# Mutating a minibinder against a VapC family toxin

The target is a type II toxin-antitoxin system VapC family toxin from Methanospirillum.

Target sequence: MTSTSMTKSDIVFVDTSALYALFNESDMDHLSAITCMHELTQNQCSFIISNFIVDEIYTLLLTKVNRSVALKITEYLISEWVVERISYEDEQRAMSILKSSKDKSYSYTDSTSFALMERLGIKYAFAFDKHFQQYGLKVFFH

Starting binder sequence: MTEEQEEEVRELYAEYVKALFKFYYFIFLIRLAAERDDDDDDDEEFEEEAEELWEELYEEVAEEAEEKYEELIEEAEQ

Computed backbone of the complex, before any changes:
């Protein structure tokens, strides 16, 4: 469990791994994700995702759950959460990260998330993928 | 309590309740998704089941909101 001290209205980047854990009751991290989400919401944190995360979560829900869930959840995220677009500059930075990370298996989406977080000054991530912590970000899970 | 303390309690409570509804709506979506197949989206039956589920979750919202209100009052009176 991450016991990071947070102030109200902190911005939290949400990774596909956290969204999937939330929306799949069979996921090993489901209960931890629900508990973490309750805490983040009660601290009035703002959630942000990227358009690449939207793409990943829709496809994952479509293939692992069903179309109805994928549509309803994606529509909710687009309407209620902040969706930042990955810029050309973010992708250039992401490629730099990939090239310099010799012993890490970051996905392209992971590295665009890191680049976006750097550009926006976002320090906190909600993720169950260990890559976020490995990159040096403050991560909420459990 | 002073009037200023009462106003602060109302503002904190309103923000808490707003956040609480957001959380329980999120839970509601999760549970609806777990119960329904895309092929079973009959509008009328689905709406009835969704309304019943939301009513159950609303009772939890009301309980947590009441507990928070009492907490805010106690803190303001210290």
């Amino acid at each position: 469990m991450t016991s990071t001290s947070m102030t109200k209205s902190d911005i939290v980047f949400v990774d596909t791994s956290a969204l999937y854990a939330l929306f799949n009751e069979s996921d090993m991290d489901h209960l931890s994700a629900i508990t973490c989400m309750h805490e983040l919401t009660q601290n009035q944190c703002s959630f942000i995702i990227s358009n690449f995360i939207v793409d990943e979560i829709y496809t994952l829900l479509l293939t692992k759950v069903n179309r109805s869930v994928a549509l309803k959840i994606t529509e909710y995220l687009i309407s209620e959460w902040v969706v930042e677009r990955i810029s050309y500059e973010d992708e250039q930075r992401a490629m730099s990260i990939l090239k310099s990370s010799k012993d890490k298996s970051y996905s392209y989406t992971d590295s665009t998330s890191f680049a976006l977080m750097e550009r926006l000054g976002i320090k906190y991530a909600f993720a169950f993928d260990k890559h976020f912590q490995q990159y040096g970000l403050k991560v909420f899970f459990h | 309590m002073t009037e200023e303390q009462e106003e602060e309690v109302r503002e904190l409570y309103a923000e808490y309740v707003k956040a609480l509804f957001k959380f329980y709506y999120f839970i509601f979506l999760i549970r609806l998704a777990a119960e329904r197949d895309d092929d079973d989206d009959d509008d009328e039956e689905f709406e009835e089941e969704a309304e019943e589920l939301w009513e159950e979750l609303y009772e939890e919202v009301a309980e947590e909101a009441e507990e928070k209100y009492e907490e805010l009052i106690e803190e303001a009176e210290q």

All structures here, and the binding effects judged from them, are computed rather than measured.

## The loop and the middle of the first helix

The first variant puts glutamate in place of Asp41, a binder loop residue with no steady target contact. The predicted effect on binding is a wash. Glu41 keeps the charge and also finds no partner, so the starting binder remains the working design.

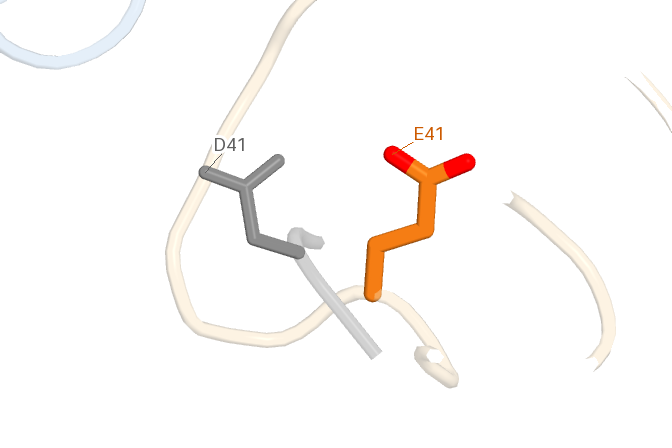
Glutamate in place of Asp41, with the old binder overlaid on the new pose and no target residue near enough to draw; close-ups show old side chains gray, new ones orange and target residues blue. Here and below, any dashes link polar atoms that lie close in one sampled model; the discussion ignores those that don't recur across predictions.

Next comes methionine in place of Phe26, a first-helix residue that rests against target Leu22, Phe23, Met37, Tyr76 and Trp81. With this mutation, the binder's predicted hold tightens greatly. Met26 touches only target Phe23 and Tyr76, but binder Tyr16 now reaches target Gln44, binder Ile30 meets target Glu25, and binder Glu64 hydrogen-bonds to target Gln42. A flexible hydrophobic chain may let the helix settle better than a rigid ring does. This variant becomes the working design.

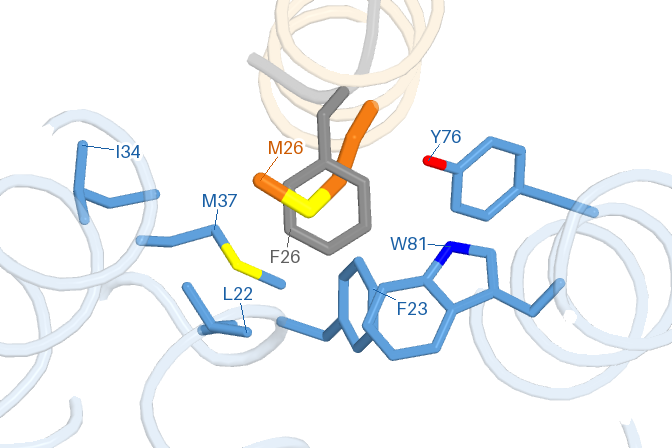
Methionine in place of Phe26, with target Leu22, Phe23, Ile34, Met37, Tyr76 and Trp81.

Binder Tyr24, on the same helix, only grazes target His38. When threonine is introduced in its place, predicted binding is severely weakened, and no reliable pose emerges. So light a contact does not explain the loss, though β-branched threonine may suit the helix poorly. Tyr24 stays.

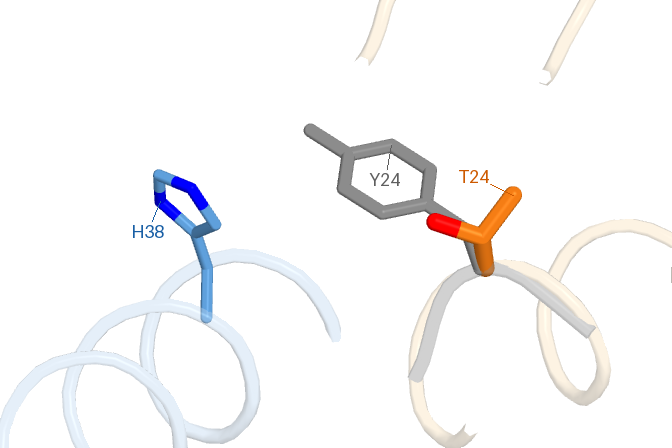
Threonine in place of Tyr24, with target His38.

## Contacts from both helices

On the binder's second helix, Lys68 brushes target Gln44. Grafting arginine in its place leaves the predicted grip about the same. Arg68 hydrogen-bonds to Gln44 but lies near target Lys8, while binder Arg36 comes close to target Lys72. Repulsion between these positive charges may cancel the new bond, and the mutation is dropped.

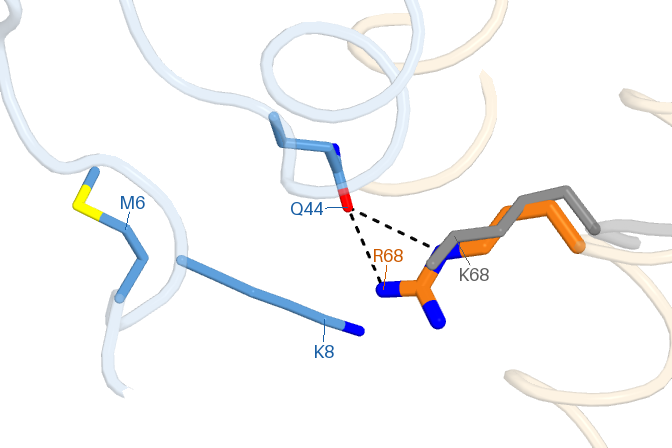
Arginine in place of Lys68, with target Met6, Lys8 and Gln44.

The next variant has aspartate in place of Phe23, valine in place of Ala33 and glutamate in place of Ala76. Binder Phe23 lies across target Met37, His38 and Thr41, binder Ala33 skims target Val69, and binder Ala76 has no steady contact. The prediction is a large impairment, with no dependable pose, and none of the three is kept. Putting a charge into the packed site at position 23 is a plausible cause, but the variant does not isolate it.

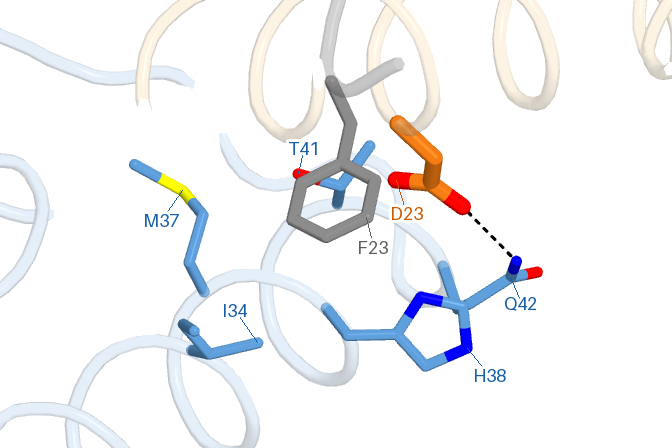
Aspartate in place of binder Phe23, with target Ile34, Met37, His38, Thr41 and Gln42.

Another combination puts leucine in place of Ala19, phenylalanine in place of Leu29 and proline in place of Asp37. In the binder's first helix, Ala19 grazes target Thr41 and Leu29 leans on target Tyr76, while Asp37 in the loop has no steady partner. With these mutations, the modelled hold tightens. Leu19 reaches target Gln44, Phe29 spreads over target Lys72, Ile73 and Tyr76, and the Pro37 backbone hydrogen-bonds to target Ser68 and Lys72. Binder Tyr25 also gains target Glu80, and the backbone of binder Arg36 bonds to Lys72. Fuller packing and a stiffer loop could both contribute, so the credit cannot be divided. All three enter the working design.

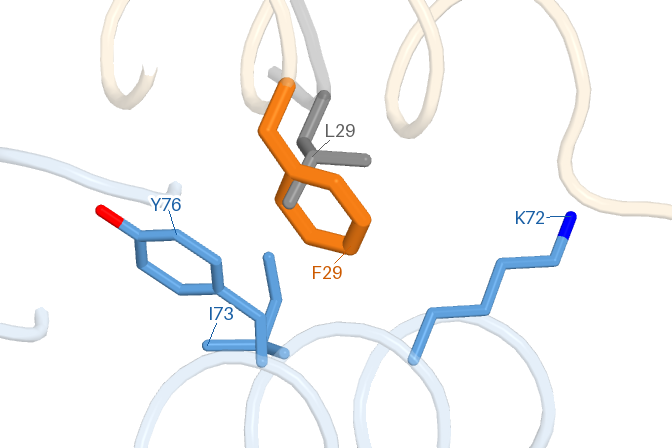
Phenylalanine in place of Leu29, with target Lys72, Ile73 and Tyr76.

Now leucine stands in place of Phe23, threonine in place of Ile30 and methionine in place of Pro37. Binder Phe23 covers target Met37, His38 and Thr41, binder Ile30 touches target Phe23 and Glu25, and Pro37 makes the backbone bonds just described. When these mutations are introduced, predicted binding is greatly weakened and the pose becomes uncertain. Two hydrophobic side chains shrink and the loop loses a constraint, any of which could matter. The variant is set aside.

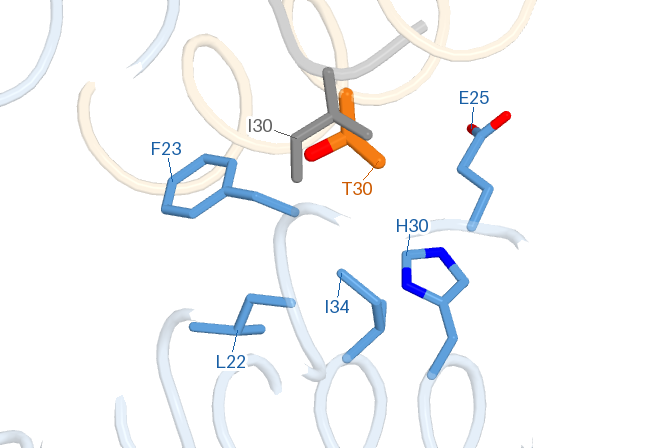
Threonine in place of Ile30, overlaid on the earlier design's pose, with target Leu22, Phe23, Glu25, His30 and Ile34.

A further variant has glutamate in place of Leu19, phenylalanine in place of Leu20 and valine in place of Phe29. These binder residues respectively touch target Gln44, brush target Thr41, and cover target Lys72, Ile73 and Tyr76. Grafting the three onto the working design sharply loosens its predicted grip, leaving no trustworthy pose. Lost packing at 19 or 29, or crowding at 20, could be responsible. None is carried forward.

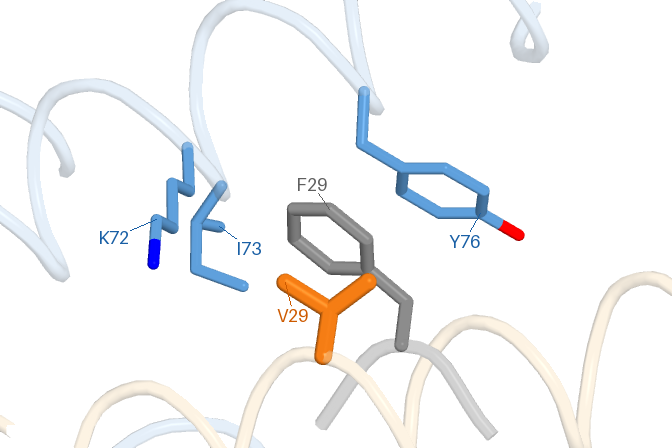
Valine in place of Phe29, with target Lys72, Ile73 and Tyr76.

## The loop and the face toward target Met37 to Gln44

Binder Arg36 hydrogen-bonds through its backbone to target Lys72. Phenylalanine in its place is a probable wash for binding. Phe36 makes the same bond, which needs no particular side chain, and this likely explains the tolerance. Arg36 is retained.

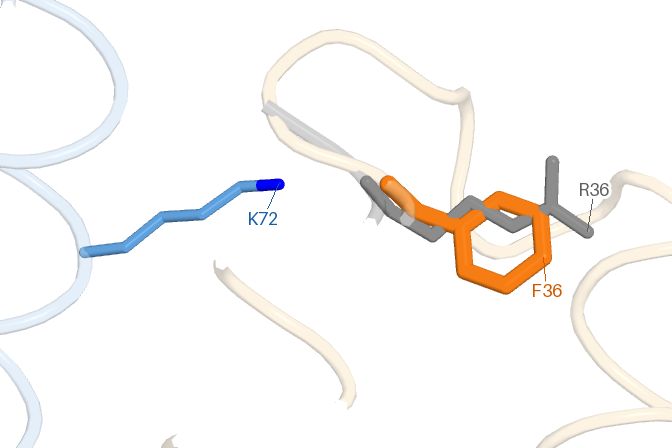
Phenylalanine in place of Arg36, with target Lys72.

Lysine in place of binder Phe23 alters only the contact with target Met37, His38 and Thr41. With this mutation, the predicted hold loosens drastically, and the binder finds no convincing pose. Here the effect belongs to position 23 alone. Aspartate and leucine also appear there in variants without a reliable pose, which suggests that the site needs a broad, nonpolar ring. Phe23 stays.

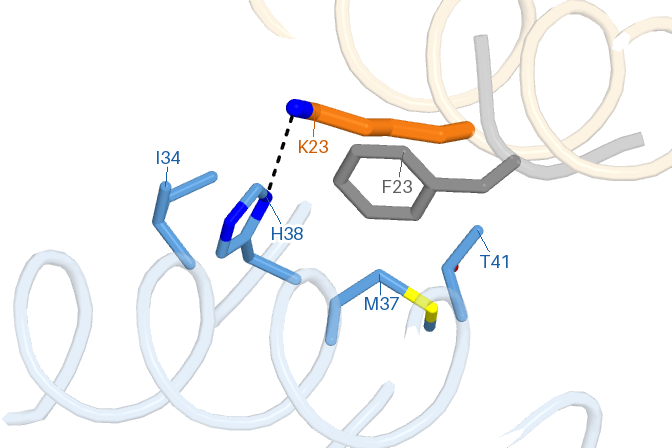
Lysine in place of binder Phe23, with target Ile34, Met37, His38 and Thr41.

Binder Tyr16 lies against target Gln42 and Gln44. When phenylalanine is introduced in its place, predicted binding is improved. Phe16 keeps both contacts, binder Lys68 gains a hydrogen bond to the backbone of target Gln42, and binder Glu75 forms a salt bridge with target Lys8. The ring seems to do the packing, and removing its hydroxyl may let the second helix approach. Phe16 joins the working design.

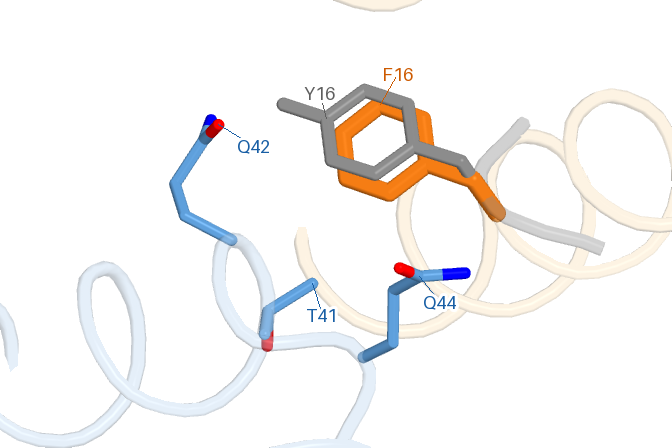
Phenylalanine in place of Tyr16, with target Thr41, Gln42 and Gln44.

In the binder loop, Asp40 has no lasting target contact. Grafting glutamate in its place leaves the expected grip essentially unchanged. Glu40 likewise has no partner. Nearby, binder Ala34 meets target Ile73 and binder Asp38 pairs with target Lys72, but binder Glu35 approaches the like-charged target Glu25, perhaps offsetting these gains. The working design keeps Asp40.

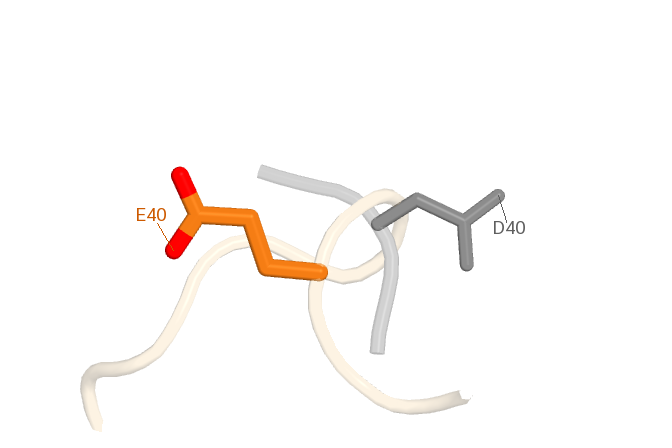
Glutamate in place of Asp40, with no target residue close enough to show.

## Along the first helix

Binder Tyr25 rests on target Tyr76 and Glu80. Methionine in its place is predicted to impair binding heavily. Met25 hardly reaches Tyr76, binder Phe29 loses target Lys72 and Ile73, and binder Leu19 loses a contact it has been making with target Ser46. The tyrosine ring probably braces the helix and so positions its neighbors. It is retained.

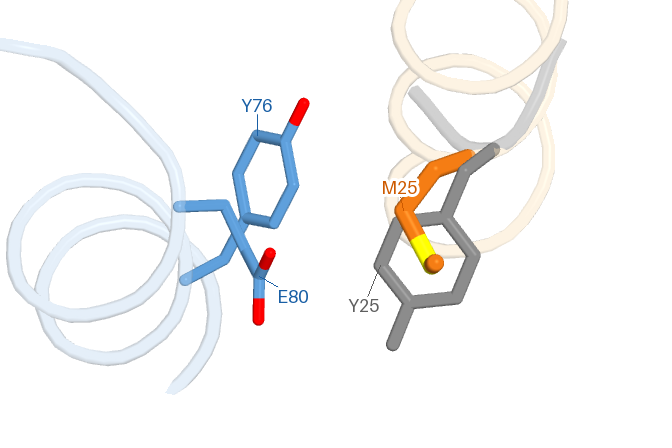
Methionine in place of Tyr25, with target Tyr76 and Glu80.

Valine in place of Ile30 removes one carbon from a binder side chain that touches target Phe23 and Glu25. With this mutation, the modelled hold loosens greatly. The pose shifts, and Val30 meets target Phe23, Val69 and Ile73. Other contacts appear, including a hydrogen bond from binder Tyr24 to target His38, but binder Leu19 leaves target Gln44 and Ser46, and binder Phe23 leaves His38. Isoleucine's length may set the seating of the helix, a reading consistent with the earlier variant carrying the shorter threonine. Ile30 stays.

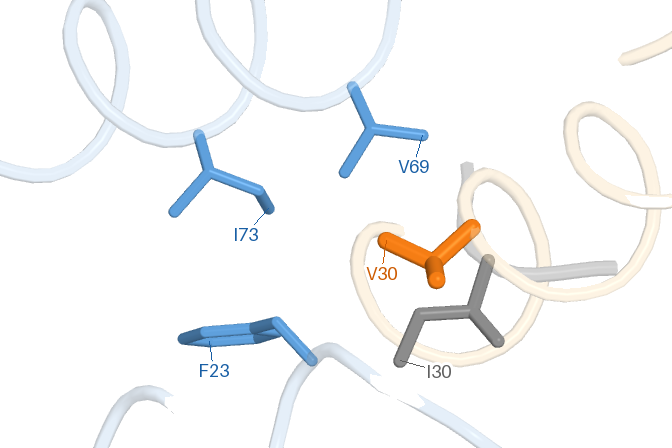
Valine in place of Ile30, the old binder overlaid on the new pose, with target Phe23, Val69 and Ile73.

The next variant combines asparagine in place of Ala34, glutamate in place of Asp41 and glutamine in place of Glu48. Of these binder residues, only Ala34 has a steady contact, with target Glu25. When the three are introduced, predicted binding is much weakened. Asn34 hydrogen-bonds to Glu25, the other two remain without partners, and the pose moves. The larger residue at 34 may displace the helix, although it is not tested alone. The variant is discarded.

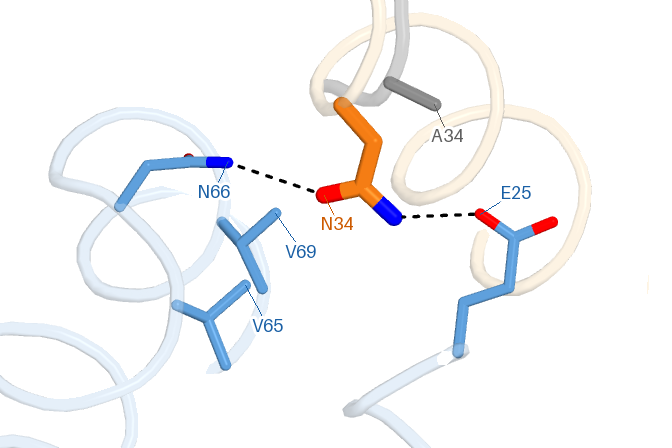
Asparagine in place of Ala34, the old binder overlaid on the new pose, with target Glu25, Val65, Asn66 and Val69.

Binder Leu19 sits against target Gln44 and Ser46. Grafting phenylalanine in its place loosens the predicted grip by a wide margin. Phe19 touches target Gln44 and Cys45, and the salt bridge from binder Glu75 to target Lys8 disappears. The ring may be too bulky for this edge of the interface, so Leu19 remains.

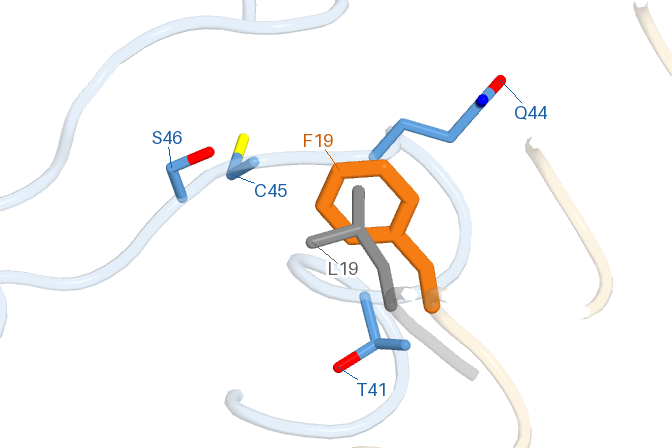
Phenylalanine in place of Leu19, with target Thr41, Gln44, Cys45 and Ser46.

## The assembled interface

The best design carries Phe16, Leu19, Met26, Phe29 and Pro37. Its interface is modelled with confidence, and its predicted binding is far better than that of the starting binder.

Final binder sequence: MTEEQEEEVRELYAEFVKLLFKFYYMIFFIRLAAERPDDDDDDEEFEEEAEELWEELYEEVAEEAEEKYEELIEEAEQ

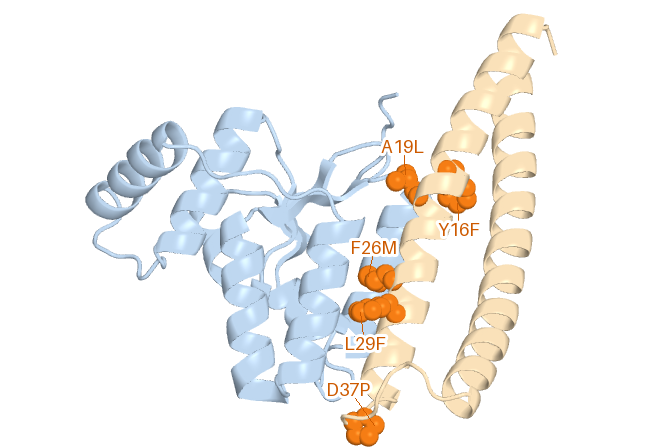
The final complex, with the target pale blue, the binder pale orange and the side chains that differ from the start as orange spheres.

The predictions favor a binder whose first helix presents closely fitted, mostly hydrophobic side chains. They favor phenylalanine at 23 over target Met37, His38 and Thr41, flexible methionine at 26 among target Leu22, Phe23, Met37 and Tyr76, and full-length isoleucine at 30 against target Phe23 and Glu25. Tyr25 and Phe29 flank target Tyr76, while Phe16 and Leu19 cover the region from target Gln42 to Ser46. The support for Phe29 and the loop's Pro37 comes only from combined mutations. The second helix adds polar contacts, with Glu64 bonding to target His38 and Gln42, Lys68 to the Gln42 backbone, and Glu75 to Lys8.

The predictions disfavor charge at binder position 23, replacing the tyrosines at 24 and 25 with threonine and methionine respectively, shortening Ile30, and placing a ring at 19 or 26. The mutations tried singly at loop positions 36, 40 and 41 make little computed difference, and a new polar bond appears to offer little when like charges are drawn together as well.